A methionine stood out at the binding site of the target, an archaeal HD domain-containing protein. It sat on a helix, ringed by side chains of a 69-residue minibinder. All structures and binding outcomes here were computed, and none was measured.

Target sequence: MLTRDVALSALRNAGCSEDVIKHCLTVERKAVEIAEKIKGNGHKVDLELVRVGAILHDIGRAVTHGISHGIEGAKILKKLGLEDFTNFAENHIGAGIPHDEAEMLGLPSKDFLPKSLEEKIVTYADKLVSGNVSISFEEAREQFKAQIGAGENHPALKRLDALHAQIQSFMAKRKED

Starting binder: MTRAERRVVERAARRLRALVARTRGRATREQYRRVMEAFDRDWDAAGLSNDARQELSYFLLVNVIREAR

Backbone model:
Amino acid sequence: MLTRDVALSALRNAGCSEDVIKHCLTVERKAVEIAEKIKGNGHKVDLELVRVGAILHDIGRAVTHGISHGIEGAKILKKLGLEDFTNFAENHIGAGIPHDEAEMLGLPSKDFLPKSLEEKIVTYADKLVSGNVSISFEEAREQFKAQIGAGENHPALKRLDALHAQIQSFMAKRKED
Amino acid sequence: MTRAERRVVERAARRLRALVARTRGRATREQYRRVMEAFDRDWDAAGLSNDARQELSYFLLVNVIREAR
Repeated sequence: MLTRDVALSALRNAGCSEDVIKHCLTVERKAVEIAEKIKGNGHKVDLELVRVGAILHDIGRAVTHGISHGIEGAKILKKLGLEDFTNFAENHIGAGIPHDEAEMLGLPSKDFLPKSLEEKIVTYADKLVSGNVSISFEEAREQFKAQIGAGENHPALKRLDALHAQIQSFMAKRKED
Repeated sequence: MTRAERRVVERAARRLRALVARTRGRATREQYRRVMEAFDRDWDAAGLSNDARQELSYFLLVNVIREAR
């Protein structure tokens, strides 16, 4: 197995900085930790997909650090023949971006929402990493709320809370049958 | 926010308010994109930290675009 090393090489060859690589590796560790707990509860989770998706999610930061880095990452991954991972990059910003918000942010008018459980795990893990340091959900939530200037009822904060609740449910609850 | 970050954010905010006003809340995606790209260029030109950059794009959405519409 050298899939992890291939993903790291892709980041370096695309021109990602050491800080971006360190961030992606921190997200990988957190995402795999979460995925292992969920799989241990009997839920179907592809651990290698989570690992590689987490490493690759920010590859677009080789092109831009702006809000379009998800789309740029998906373009890079498609060119590399890594289309199984494009959603990890394209749909990871915030807790996802619905099409009405995307349009006003100047992004294509489509939903950029994590879909699979693996994609949701990586998106959630990314929110729990500030730079290259793991933080609690409570810290991540307050930081996000303050940075976007949102009140408690803002849709972006509600999406973050919903993602948290969903992932926590999988981590706490054994799958029966 | 630092003072330099605030200056860049406030410039984008003024552009967005003007855009929403002159289009009567019907700005196109392309019109928003141009302002957001200018924000990105101004950010890069000022050499500012990227730690909160994408969240500040949401700040502009929440506190400027939606309030103006």

That methionine, target M104, met binder Y32 from helix 2, L61, I65 and R66 from helix 3, and the terminal R69. Helix 2 also lay along the target's G106–P108 loop, while helix 3 reached target H65, I67, Q147 and I148. Each mutant was built from and compared with the parent sequence, the best design at that point.

The call for R53H was that predicted binding went down. Histidine kept the arginine's helix 3 contacts with target H65 and G66, and binder N50 gained a hydrogen bond to that H65. However, binder A52 left target Q147 and binder E55 left target F144 and I148, which may have outweighed the gain.

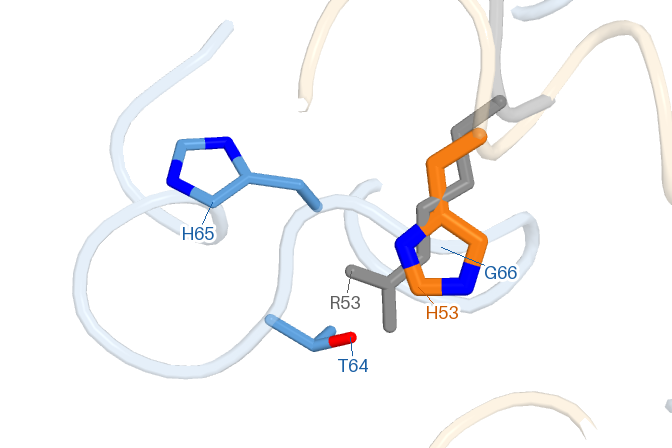
R53H beside target H65 and G66, with the old side chain gray, the new one orange and target residues blue. These views use one predicted model apiece and draw its polar contacts as dashes; the discussion ignores those that don't recur across predictions.

R33E in the binder greatly weakened modelled binding. The helix 2 arginine had rested against target G106, which glutamate only grazed, and binder M36 lost target L105. A negative charge may have been unwelcome near the acidic target stretch of D100, E101 and E103.

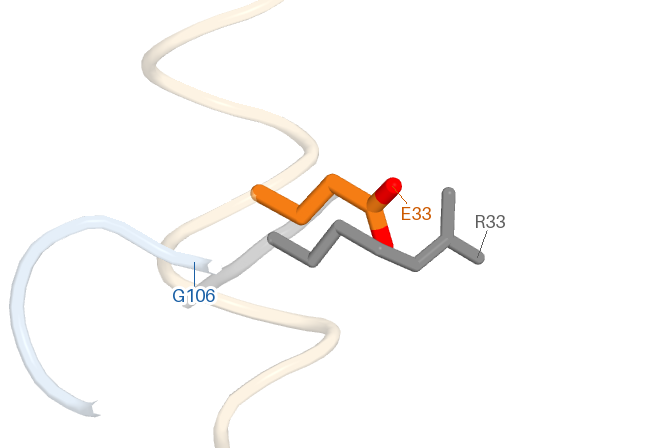
R33E beside target G106.

The complex bearing L56A was predicted to be much looser than with the parent sequence. The helix 3 leucine had only brushed target Q147, and alanine made no lasting contact. The cost may have been indirect: despite gains elsewhere, binder M36 lost target L105 and binder Q54 lost its hydrogen bond to target R61.

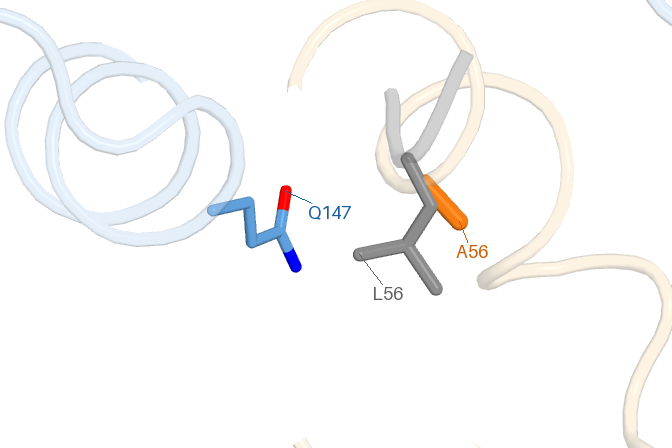
L56A near target Q147.

Binding-wise, the F59Y mutant was predicted to be improved, and it became the parent sequence. The helix 3 ring stayed against target I148 but left G149, and some neighbouring contacts dropped away. Tyrosine adds a hydroxyl to the ring, yet no new hydrogen bond appeared at this stage, so the contacts did not explain the gain.

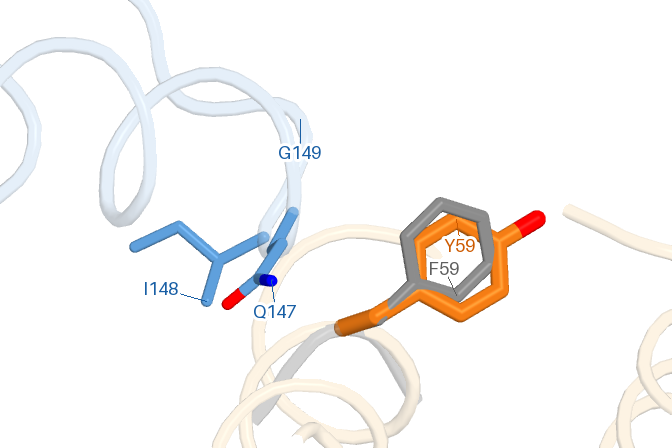
F59Y with target Q147, I148 and G149.

Per the model, binding after L56G moved sharply downward. Glycine gave up the leucine's glancing contact with target Q147, and binder M36 again lost target L105. Glycine's flexibility may have unsettled helix 3 in this parent, though that would not explain the similar result with helix-friendly alanine.

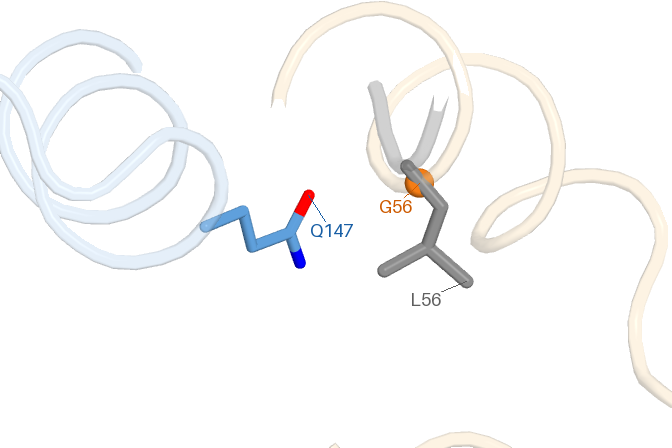
L56G near target Q147.

R29P on the binder brought predicted binding down. The helix 2 arginine had spanned target E103, G106, L107 and P108, whereas proline reached only E103. Losing the loop was the likely cost, although several helix 3 contacts returned.

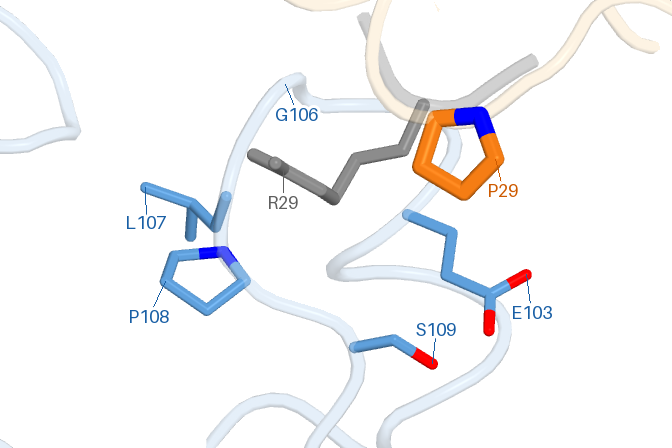
R29P with target E103, G106, L107 and P108.

For Y58M, the computed call was that binding stayed about flat, and the change was not kept. In this parent the helix 3 tyrosine leaned only on target I67, and methionine did the same. A flexible hydrophobic side chain apparently served that contact about as well as a ring.

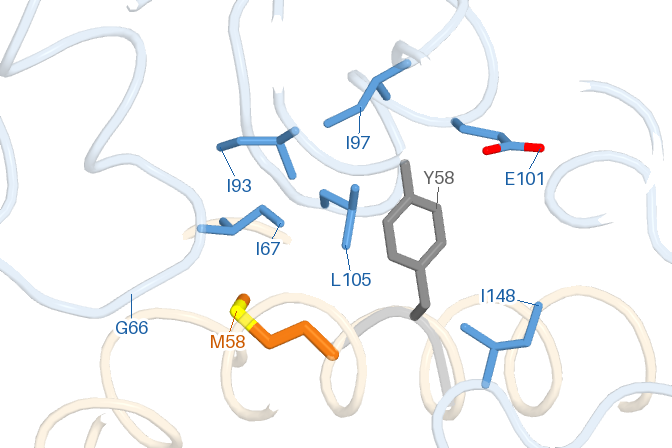
Y58M with target I67 and surrounding residues, including I97 and L105.

Together, M36I, L61Y and I65K greatly weakened predicted binding. On helix 2, isoleucine kept the contact with target L105. On helix 3, tyrosine reached target E101, M104 and L105 where leucine had lacked a steady partner, and lysine traded target M104 for a salt bridge to D100. Binder R66 meanwhile lost its salt bridge to target E101. The new side chains may have disturbed R66, but no single change could be blamed.

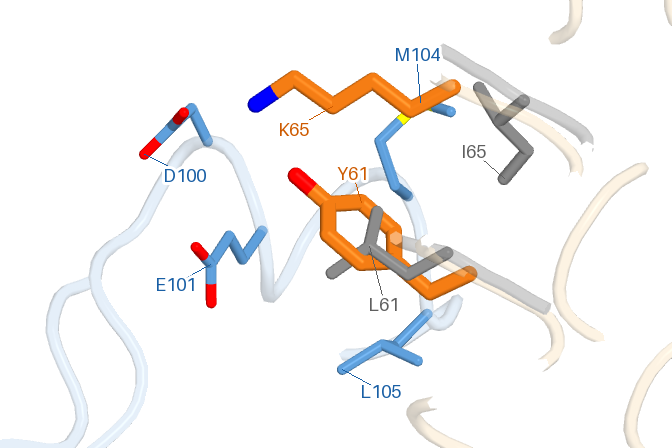
L61Y and I65K with target D100, E101, M104 and L105.

The modelled complex bearing L61F was about as tight as with the parent sequence, which was retained. Phenylalanine reached from helix 3 to target M104 and L105, which leucine had not steadily touched in this parent. A ring seemed to fit here, but the added contacts brought no clear benefit.

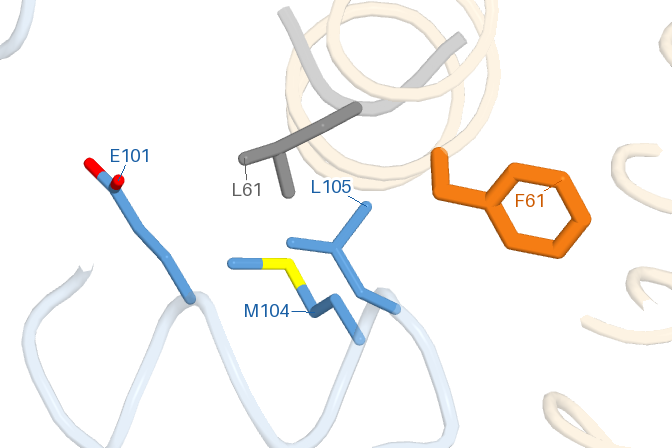
L61F with target E101, M104 and L105.

In predicted binding, the Q54R mutant was improved, and it became the parent sequence, carrying F59Y along. Glutamine, early in helix 3, had only skimmed target R61. Arginine lay against target H65, and binder E55 picked up target G94. The longer side chain, with its flat guanidinium end, may have suited the histidine ring.

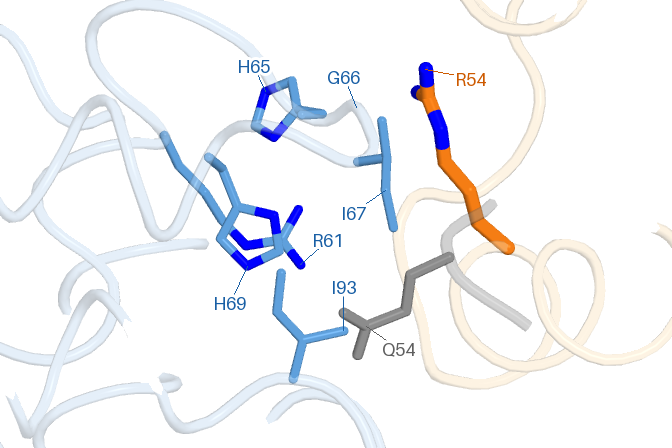
Q54R with target R61, H65 and I67.

Per the model, binding after L56F moved downward. In the new parent, this leucine nestled against target Q143, F144 and Q147, whereas phenylalanine hardly reached Q147. The binder shifted, and its R53 lost a backbone hydrogen bond with target Q147, suggesting that the ring did not fit the leucine's space.

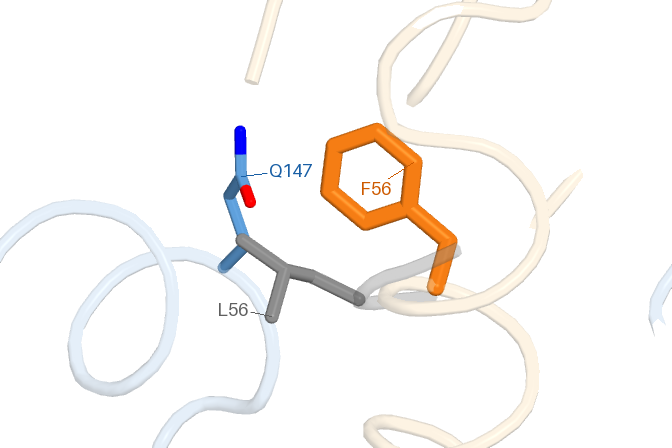
L56F near target Q147, with the old binder laid onto the new pose.

N63F on the binder sent predicted binding far down. The helix 3 asparagine had sat against target H154. The mutant could not be placed reliably on the target, so a poor fit of the bulky ring in place of a small polar group remained only a guess.

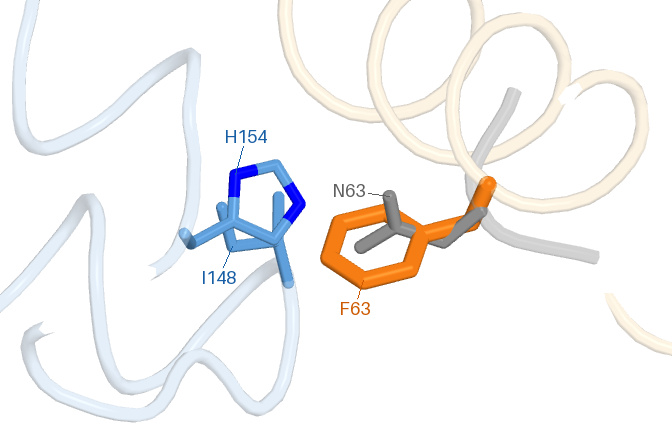
N63F near target I148 and H154, with the mutant laid onto the parent's pose.

The call for L56W was that predicted binding fell steeply. No dependable pose emerged to show what became of the leucine's contacts with target Q143, F144 and Q147. Crowding was plausible, since tryptophan is larger still than phenylalanine.

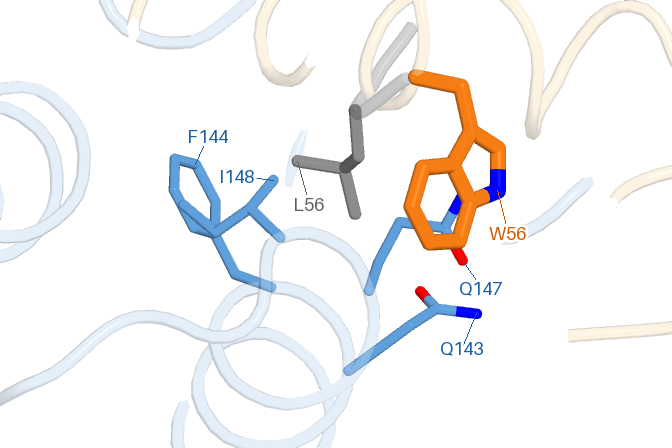
L56W near target Q143, F144 and Q147, with the mutant laid onto the parent's pose.

Together, R7E, R53Q and L56G strengthened modelled binding, and all were kept. Position 7, on helix 1, had no steady target contact before or after. Glutamine at 53 stayed against target Q147 and hydrogen-bonded to its backbone, while glycine at 56 gave up the leucine's packing and only grazed target Q147 and I148. Binder D51 gained a salt bridge to target R61, and binder R29 regained target P108. L56G alone had been very costly in an earlier parent, so its effect probably depended on Q54R or was offset by the accompanying changes. None could be credited individually.

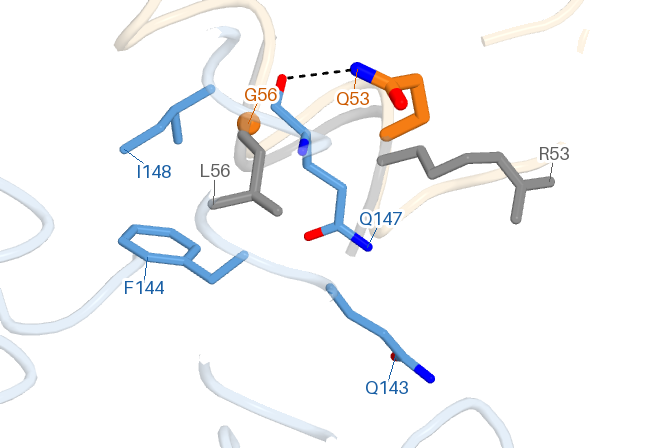
L56G and R53Q with target Q143, F144, Q147 and I148.

The complex bearing V62Y was predicted to be much looser than with the parent sequence. The helix 3 valine had fitted against target E101, M104 and L105. Tyrosine lost the last of these, and binder R66 lost its salt bridges to target D100 and E101. The large ring probably displaced that arginine, a helical turn away.

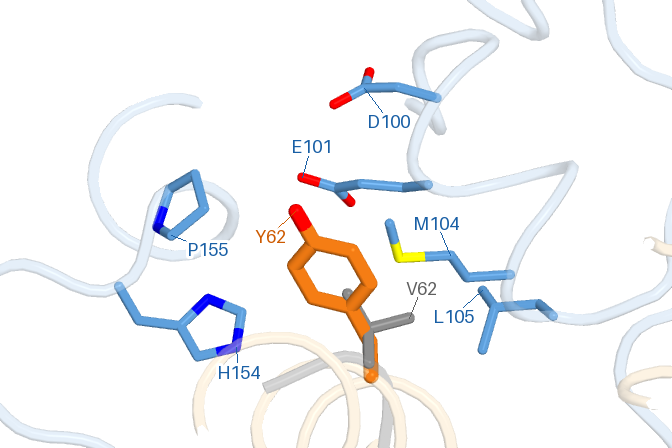
V62Y with target D100, E101, M104 and L105.

The best design overall carried R7E, R53Q, Q54R, L56G and F59Y. It was predicted to bind far better than the start, with a confidently modelled interface.

Final binder: MTRAEREVVERAARRLRALVARTRGRATREQYRRVMEAFDRDWDAAGLSNDAQREGSYYLLVNVIREAR

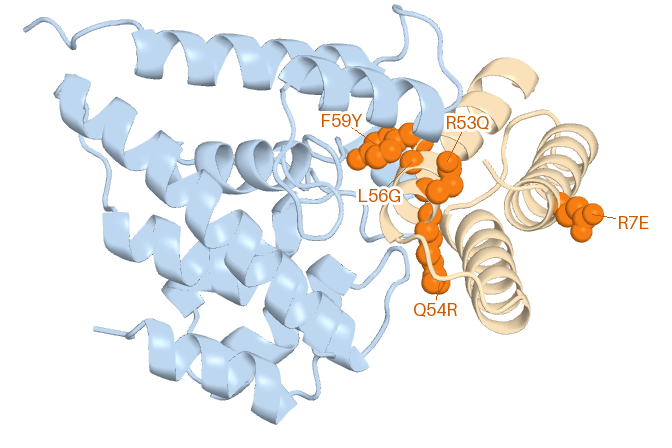
The whole final complex, with the target pale blue, the binder pale orange and side chains that differ from the start as orange spheres.

The predictions favored a binder whose helix 3 carried most of the interface. Tyrosine suited position 59, where it finally lay against target G94, F144, I148 and A156 and hydrogen-bonded to the backbone of target I93 and G96. The favored design also set arginine at 54 against target H65, aspartate at 51 against target R61, and a hydrogen-bonding side chain at 53 by target Q147. Around target M104, the predictions preferred a compact valine at 62, with binder R66 free to pair with target D100 and E101, and a small polar residue at 63 beside target H154. On helix 2, they favored arginines at 29 and 33 along the target's G106 loop.

Methionine at 58 and phenylalanine at 61 were tolerated when tried. The predictions disfavored proline at 29, glutamate at 33, histidine at 53, aromatic rings at 56, 62 and 63, and the combination of M36I, L61Y and I65K. Shrinking position 56 was favored only in company with other changes.